User: The target is an ArsR-family transcriptional regulator from Pyrobaculum, with this sequence: MARAKSATSLSDPRRAEILKLIEENGPLTQSQIAKAMGMTWGQVQWHLYVLERDRKVRRVVKDGVTYYVSANASIDLLLE
The starting binder is a 66-residue minibinder: SSEEELIELTEAEMEAVAKEVAKAFRAYEKNPGDESPMEKVVDMMDKYPNKQQEKIFDLAYKYLNS

Modelled complex:
Amino acid sequence: MARAKSATSLSDPRRAEILKLIEENGPLTQSQIAKAMGMTWGQVQWHLYVLERDRKVRRVVKDGVTYYVSANASIDLLLE
Amino acid sequence: SSEEELIELTEAEMEAVAKEVAKAFRAYEKNPGDESPMEKVVDMMDKYPNKQQEKIFDLAYKYLNS
């Protein structure tokens, strides 16, 4: 674990900002993240894939729409 | 957003790119310390419309899950 040489999921400043955006704003779709960050859809997908694999965010599907939430987010963020 | 600055792909081209994306994500999963395969495919796709990027990833996701 400690020897993992990944560029940590948060070493990219844009990816760290994406995580912060999600933590502060609750559930967000990928398109909302792309718009807020000024990134292409694919750039956001790359960062979200890394964040999800590193257990910093999770996907939640509600009524066919995929949202990203912080891995530690309470269910309250979704139910608001 | 201006179409003249973007490259639009055919369906077959999107499928080919999706296979490359899936390969890159598999490479990342085998060696998470190296994000360069994912970075390269995303950089290549920056010139495609966002709607096509989304479709490409939908296709790649199917390849990853199969």
All effects here were worked out by computation on modelled interfaces, not measured by experiment. Step 1 makes two mutations in the binder, Y28E/F57L. What's the predicted binding verdict?

Expert: Unfavorable: much weaker predicted binding, so the starting design stays the current lead. In the lead, Y28 on helix 1 packs against the target's Y49, V50 and R53, while F57 on helix 3 rests on the target's W41, G42 and Q45. The variant gives no reliable pose, so its new contacts are unknown. A likely reason is that both mutations remove an aromatic ring that was packed against the target. The two were changed together, so neither can be blamed alone.

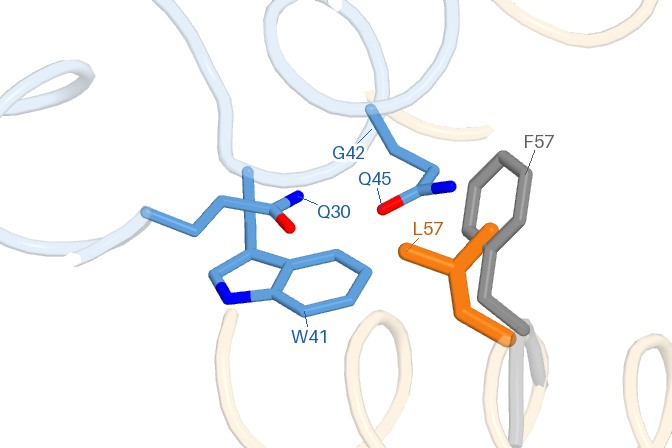
Binder mutation F57L laid onto the earlier design's pose, with the old side chain in gray, the new one in orange and target residues Q30, W41, G42 and Q45 in blue. The close-ups each come from a single predicted structure, whose polar contacts are dashed; the text goes by what most predictions agree on, which may be fewer bonds.

User: Step 2 is E35W/F57I. Choose one label for its predicted effect: beneficial, detrimental, or neutral.

Expert: Detrimental, and strongly so in the prediction; the current lead is unchanged. E35, on helix 2, forms a salt bridge with the target's R15 and both hydrogen-bonds to and packs on the target's W46. F57 has the same packing role as before. Again the model settles on no dependable pose. Tryptophan is large but uncharged, so the loss of E35's pairing with R15 probably contributes, though F57I may matter as well.

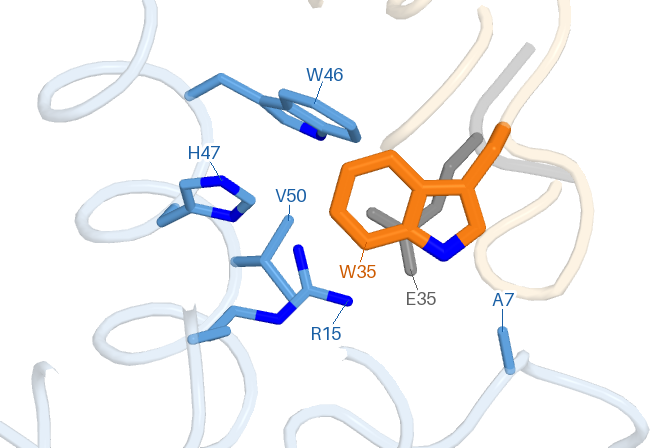
Binder mutation E35W laid onto the earlier design's pose, with target residues A7, R15, W46, H47 and V50.

User: Step 3 is E35Q/E54P/F57Q. True or false: it strengthens predicted binding to the target.

Expert: False; predicted binding gets much weaker, and the lead stands. Q35 is close to glutamate in size but has no charge to offer R15. E54, on helix 3, packs against the target's W41, next to where F57 sits. The variant has no trustworthy pose to show what replaces these contacts. Proline fits poorly inside a helix, so E54P may be part of the trouble, but three mutations together leave the cause open.

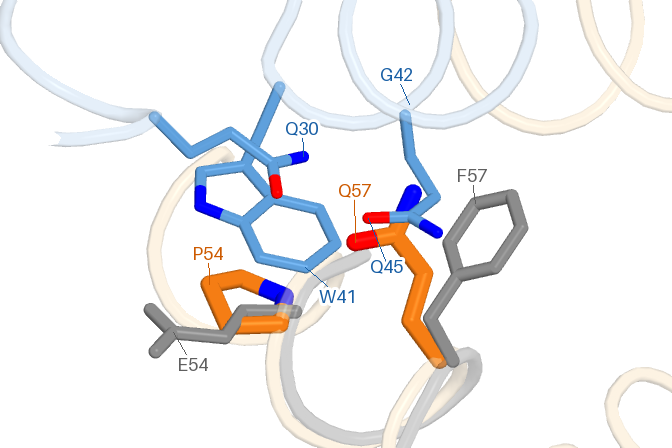
Binder mutations E54P and F57Q laid onto the earlier design's pose, with target residues Q30, W41, G42 and Q45.

User: Step 4 is N31A/E54K. If we make it, do we lose predicted affinity?

Expert: No, we gain it: predicted binding is better, and this design becomes the current lead, carrying A31 and K54 forward. N31 lies in a loop and has no steady contact with the target, before or after. Position 54 packs on the target's W41 in both versions, but its charge flips from negative to positive. A positive charge generally sits better beside an aromatic ring than a negative one, so E54K is the likelier source of the gain, though it wasn't tested alone.

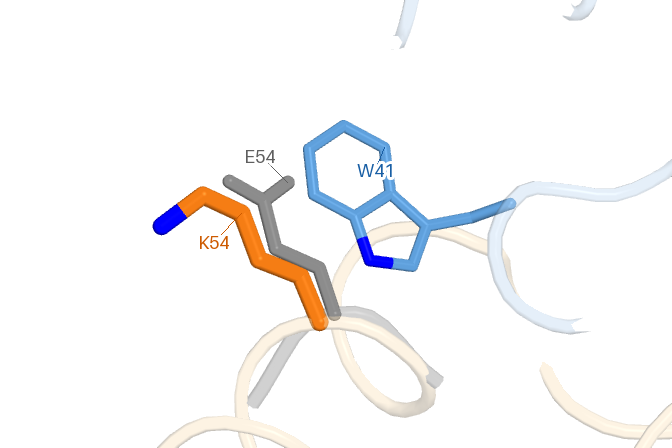
Binder mutation E54K beside target residue W41.

User: Step 5 is M45Q/K54Y/F57Q. What's the predicted verdict?

Expert: Unfavorable: weaker predicted binding, so the lead keeps M45, K54 and F57. There are gains. The binder's Q45, on helix 2, hydrogen-bonds to the target's own Q45, where M45 had no steady contact. Y54 still packs on W41, and Q57 hydrogen-bonds to the target's Q30 and W41 while still touching W41 and Q45. But Q57 no longer reaches G42, the binder's D46 loses its hydrogen bond to the target's Q43, and N50 loses all its contact with W41. The new polar contacts apparently don't repay those losses.

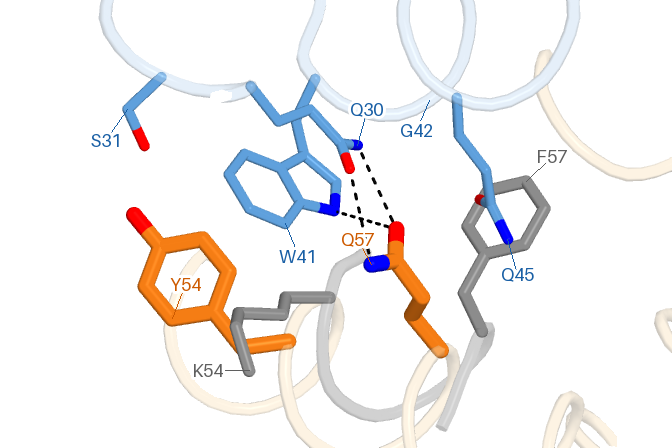
Binder mutations K54Y and F57Q, with target residues Q30, S31, W41, G42 and Q45.

User: Step 6 is M38F/N50L. Beneficial, detrimental, or neutral, by the prediction?

Expert: Detrimental: predicted binding is weaker, and the lead stays. On helix 2, F38 keeps M38's packing on the target's W46 and adds Y49. On helix 3, N50 had packed on W41 and hydrogen-bonded to its backbone; L50 only packs. Nearby, D46 loses its hydrogen bond to Q43, Q53 loses its bond to the backbone of G42, and F57 no longer packs on G42. Leucine's side chain can't hydrogen-bond, so N50L is the more likely culprit, but M38F isn't cleared.

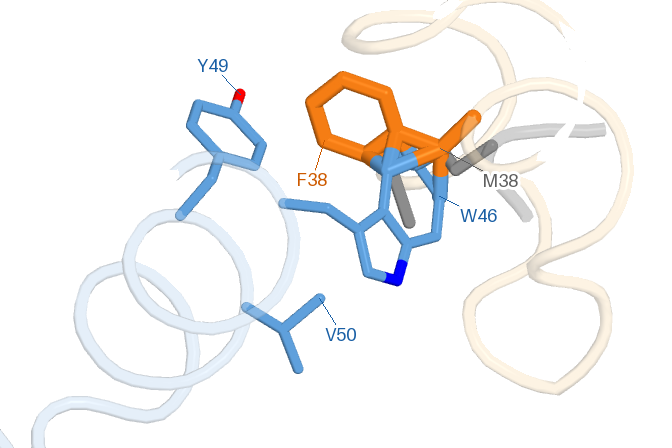
Binder mutation M38F, with target residues W46, Y49 and V50.

User: Step 7 is E39D/D43N. True or false: predicted binding improves.

Expert: True, predicted binding improves, and D39 and N43 join the current lead. Both positions are on helix 2. E39 packed on the target's W46; the shorter D39 hydrogen-bonds to it instead. Position 43 only grazes the target's Q43 before and after. V42 now also packs on W46, while E35 gives up its hydrogen bond there and lies near the target's D12, a like charge. The new bond from D39 may account for part of the gain, though D43N can't be separated from it.

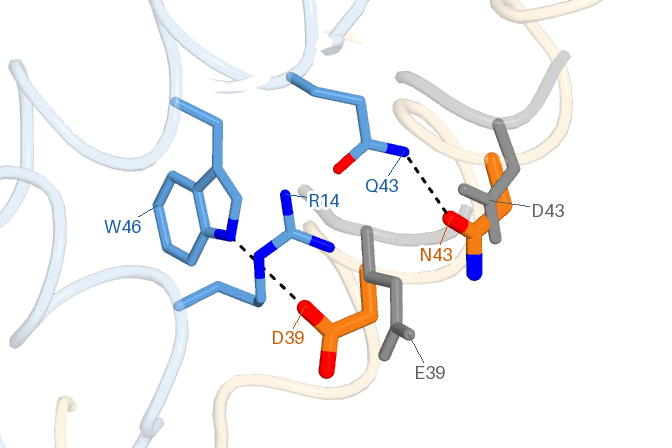
Binder mutations E39D and D43N, with target residues R14, Q43 and W46.

User: Step 8 is F57W/L59I. Do we lose predicted affinity?

Expert: Yes, predicted affinity falls sharply, and the lead is kept. W57 packs on the target's Q45 and W46 but gives up F57's contacts with W41 and G42. Position 59, also on helix 3, has no steady contact either way. On helix 1, Y28 loses its packing on Y49. Losing the hold on W41 is a plausible reason, but these contacts hardly explain so large a drop, and L59I may have an effect they don't show.

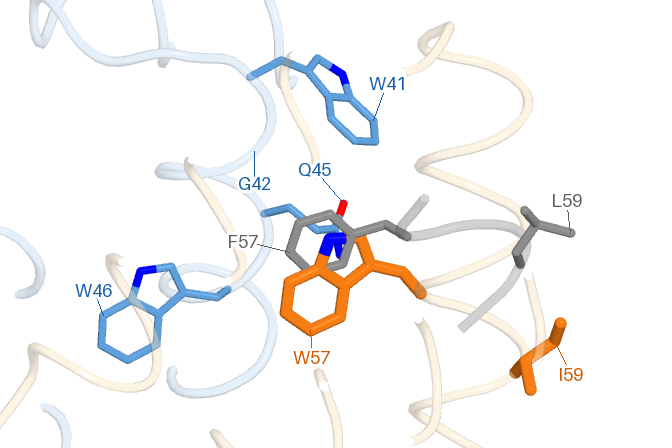
Binder mutations F57W and L59I, with target residues W41, G42, Q45 and W46.

User: Step 9 is E35Y/Q53L/K54M. What's the predicted verdict?

Expert: Unfavorable: much weaker predicted binding, with no change of lead. E35 still pairs with R15 and packs on W46. Q53, on helix 3, hydrogen-bonds to the target's T40 and to the backbone of G42, and K54 packs on W41. No firm pose emerges for the variant. All three replacements give up a charge or a hydrogen-bonding group that was in use or close to the target, which probably hurts, but the blame can't be divided among them.

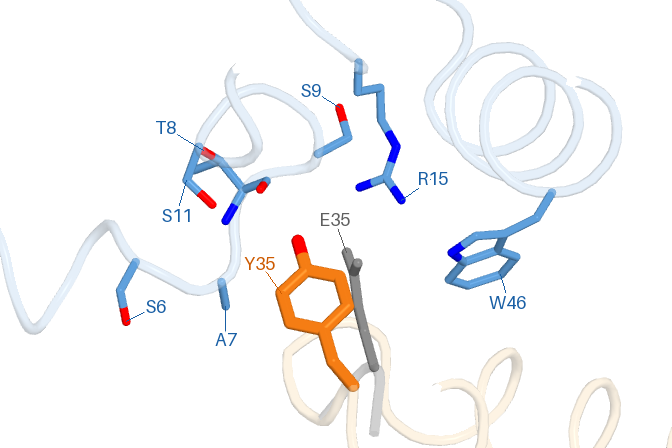
Binder mutation E35Y laid onto the earlier design's pose, with target residues S6, A7, T8, S9, S11, R15 and W46.

User: Step 10 is P32W/F57L. Which label fits the prediction: beneficial, detrimental, or neutral?

Expert: Detrimental, by a wide margin in the prediction; the lead holds. P32 sits in the loop after helix 1 and packs on the target's R53. F57 covers W41, G42 and Q45. The variant's pose is too uncertain to read. Leucine is smaller than phenylalanine and has no ring, which may weaken the packing at 57, but the part played by P32W is unknown.

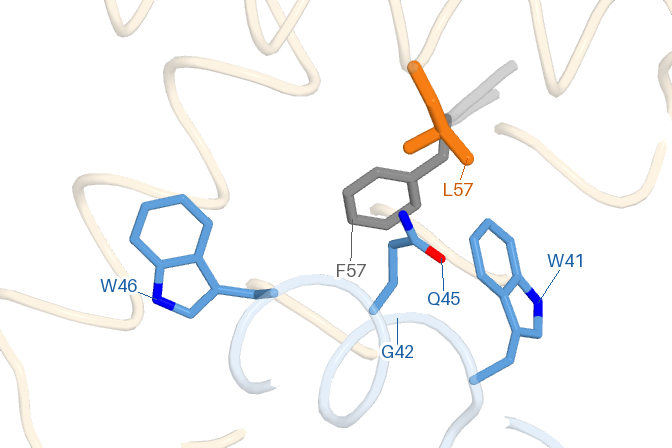
Binder mutation F57L, with target residues W41, G42, Q45 and W46.

User: Step 11 is V42A/Y61F. True or false: it strengthens predicted binding.

Expert: False; predicted binding gets much weaker, so V42 and Y61 remain in the lead. A42 still packs on the target's Q43 but loses W46. On helix 3, F61 keeps its packing on Y49 but loses both the hydrogen bond to and the packing on Q45. The whole binder shifts, and Y28 and E29 lose their contacts with Y49, as E35 does its packing on W46. Alanine is smaller than valine and probably fills the space beside W46 less well. Y61F could also contribute.

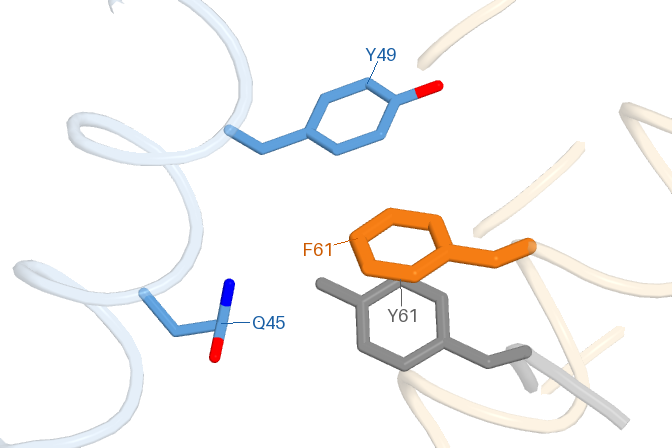
Binder mutation Y61F, with target residues Q45 and Y49.

User: Step 12 is E35L/M38I/F57L. Do we lose predicted affinity?

Expert: Yes, a great deal of it, and the lead stays put. E35 and M38 both pack on the target's W46 from helix 2, with E35 also paired to R15, while F57 packs around W41. The variant's pose can't be trusted, so the new contacts are unknown. Leucine can't replace E35's charge, a likely part of the loss, but M38I and F57L came with it.

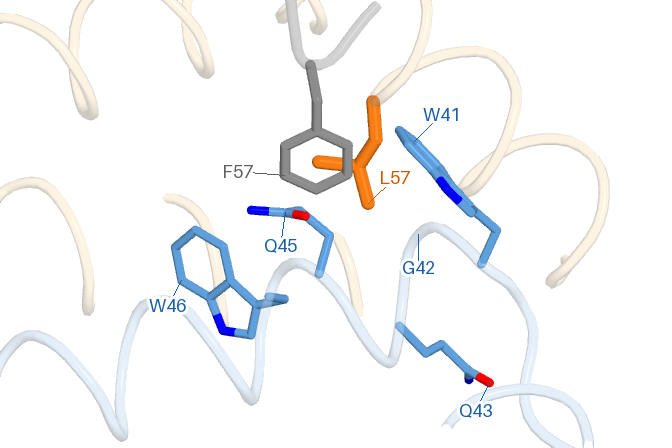
Binder mutation F57L, with target residues W41, G42, Q43, Q45 and W46.

User: Step 13 is F25L/Y28F/D39N. What's the predicted verdict?

Expert: Favorable: stronger predicted binding, and L25, F28 and N39 enter the current lead. On helix 1, L25 keeps F25's packing on the target's Y49 but drops W46. F28 packs on W46, Y49 and R53 just as Y28 did. N39 keeps D39's hydrogen bond to W46 without the negative charge, and Q53 now packs on G42 too. Y28's hydroxyl had no hydrogen bond to the target, so losing it probably costs little. The contacts don't fully explain the gain or say which mutation brings it.

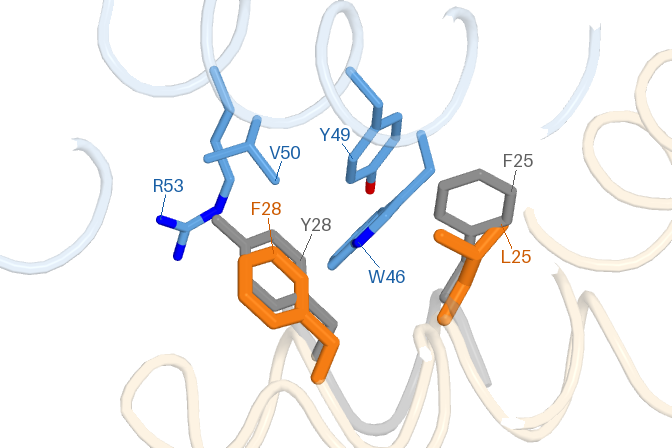
Binder mutations F25L and Y28F, with target residues W46, Y49, V50 and R53.

User: Step 14 is E35F/V42K/K54Q. Beneficial, detrimental, or neutral, by the prediction?

Expert: Detrimental, strongly so as modelled; the lead is unchanged. V42 packs on the target's Q43 and W46, K54 on W41, and E35 holds its salt bridge to R15. Each mutation alters the charge at its position, and no convincing pose results. Phenylalanine can't pair with R15, which is probably part of the problem, but V42K and K54Q can't be ruled out.

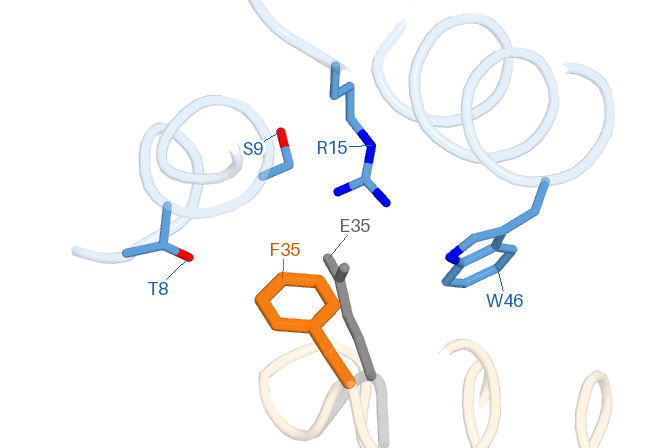
Binder mutation E35F laid onto the earlier design's pose, with target residues T8, S9, R15 and W46.

User: Step 15 is E35S/Q53E. True or false: predicted binding improves.

Expert: False; it gets much weaker in the prediction, and the lead stays. Q53 hydrogen-bonds to T40 and to the backbone of G42, and packs on G42. E53 is similar in size but negatively charged, while S35 is short and neutral where E35 had paired with R15. The missing charge at 35 is a likely factor. Without a reliable pose, the effect of Q53E stays open.

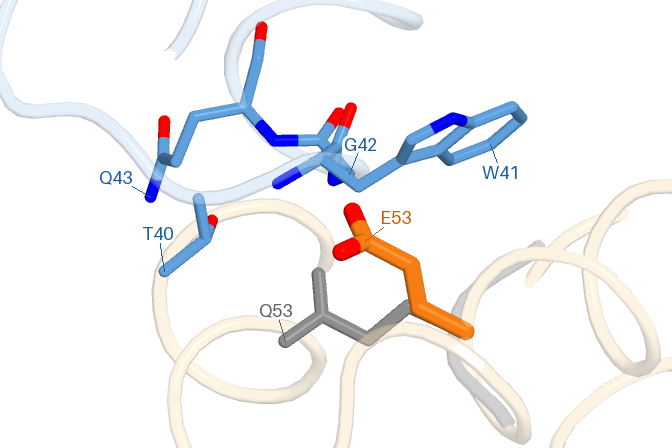
Binder mutation Q53E laid onto the earlier design's pose, with target residues T40, W41, G42 and Q43.

User: Step 16 is M44S/F57W. Do we lose predicted affinity?

Expert: No, predicted affinity is kept, but with no real gain the lead retains M44 and F57. Position 44, on helix 2, has no steady contact in either version. W57 still packs on the target's W41 and Q45, trading G42 for W46. Tryptophan is also a large aromatic, which may be why it can stand in here. In step 8, W57 had lost W41, and that design fared far worse.

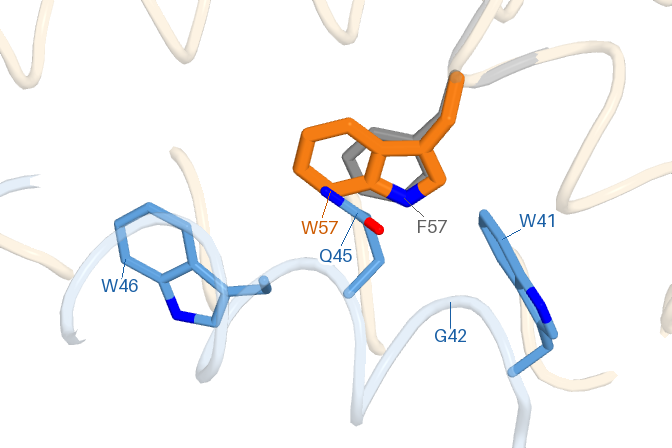
Binder mutation F57W, with target residues W41, G42, Q45 and W46.

User: Step 17 is L6K/Y61F. What's the predicted verdict?

Expert: Indifferent: no real change in predicted binding, so the lead stays as it is. Position 6 is in a loop near the start of the chain, and K6 makes only a glancing contact with the target's T40. F61 loses the hydrogen bond to Q45 but still packs on Y49. The aromatic ring is kept, so the hydroxyl probably adds little. That makes V42A the stronger suspect in step 11, though the lead has changed since then.

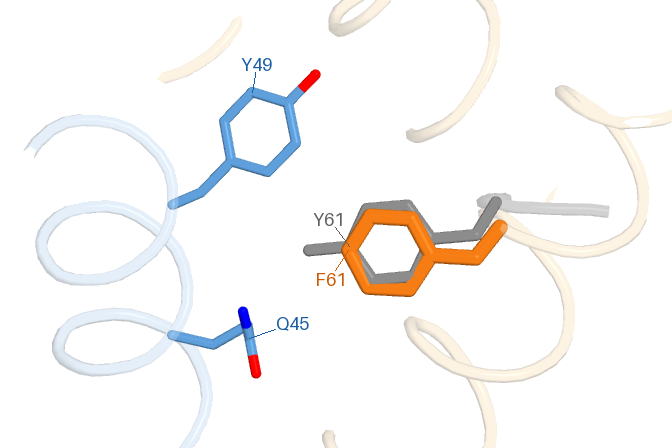
Binder mutation Y61F, with target residues Q45 and Y49.

User: Step 18 is D46N/K54R/F57G. Which label does the prediction give: beneficial, detrimental, or neutral?

Expert: Detrimental, with a large predicted loss, so the lead is kept. On helix 2, N46 keeps its hydrogen bond to T40 and its packing on T40 and Q43, but loses the hydrogen bond to Q43. R54 still packs on W41. G57 has only a trace of contact with Q45, and W41 and G42 are lost. Around them, N43 and Y61 lose their hydrogen bonds to Q43 and Q45, and Q53 its packing on G42. Glycine has no side chain to pack with, so F57G is the likeliest main cause, though D46N may add to it.

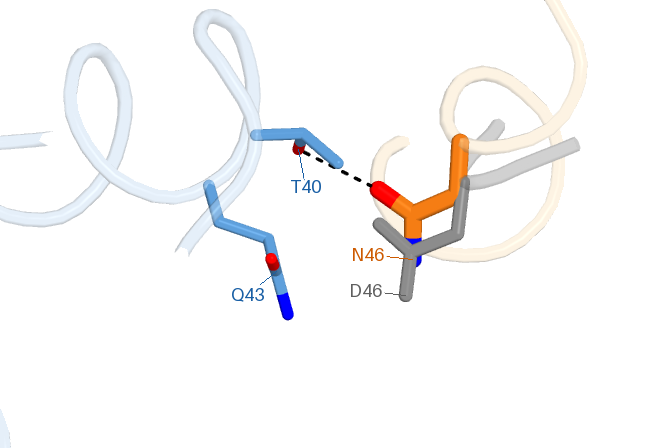
Binder mutation D46N, with target residues T40 and Q43.

User: Which design leads at the end, and what does this target want from a binder?

Expert: The design from step 13 is the overall best, and its predicted binding is far stronger than the starting design's. It differs from the start by F25L/Y28F/N31A/E39N/D43N/E54K. Its sequence is: SSEEELIELTEAEMEAVAKEVAKALRAFEKAPGDESPMNKVVNMMDKYPNKQQKKIFDLAYKYLNS

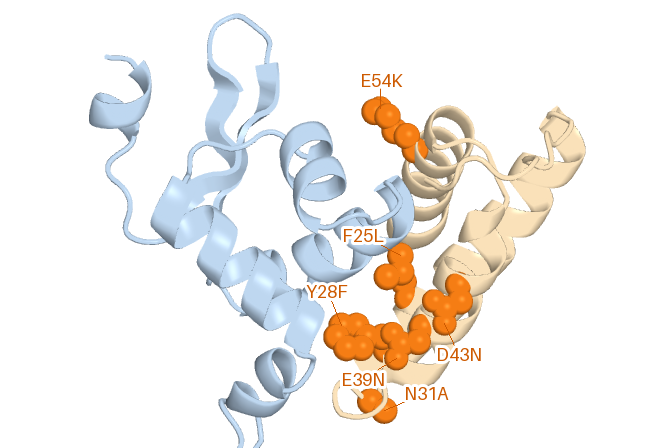
The whole final complex, with the target in pale blue, the binder in pale orange and the side chains that differ from the start as orange spheres.

The predictions favor a binder that surrounds the target's W41, W46 and Y49 with well-packed side chains and places polar groups at the edges.

At 57, they favor a large aromatic. Phenylalanine was never beaten, tryptophan matched it once and failed once, and every design with leucine, isoleucine, glutamine or glycine there did worse. At 28, an aromatic that packs on W46, Y49 and R53 suits the site, while the design with glutamate fell far behind. V42 is best left as it is, since the designs with alanine or lysine both did much worse.

At 35, keep glutamate to pair with the target's R15. All six replacements, whether polar, aromatic or greasy, came with large predicted losses, though always alongside other mutations. N50 and Q53 are worth keeping for their hydrogen bonds to the backbones of W41 and G42, and D46 for its bonds to T40 and Q43; the evidence there is also from combined mutations. At 39, a short side chain that hydrogen-bonds to W46 appears in both later gains.

At 54, lysine over W41 looks better than glutamate, and no design that replaced the lysine improved. Y61 is more forgiving, since phenylalanine there can leave predicted binding unchanged.

What to avoid, then, is shrinking the packing at 57 or 42, removing the charge at 35, or giving up the hydrogen bonds around W41 and G42 for greasy contact alone.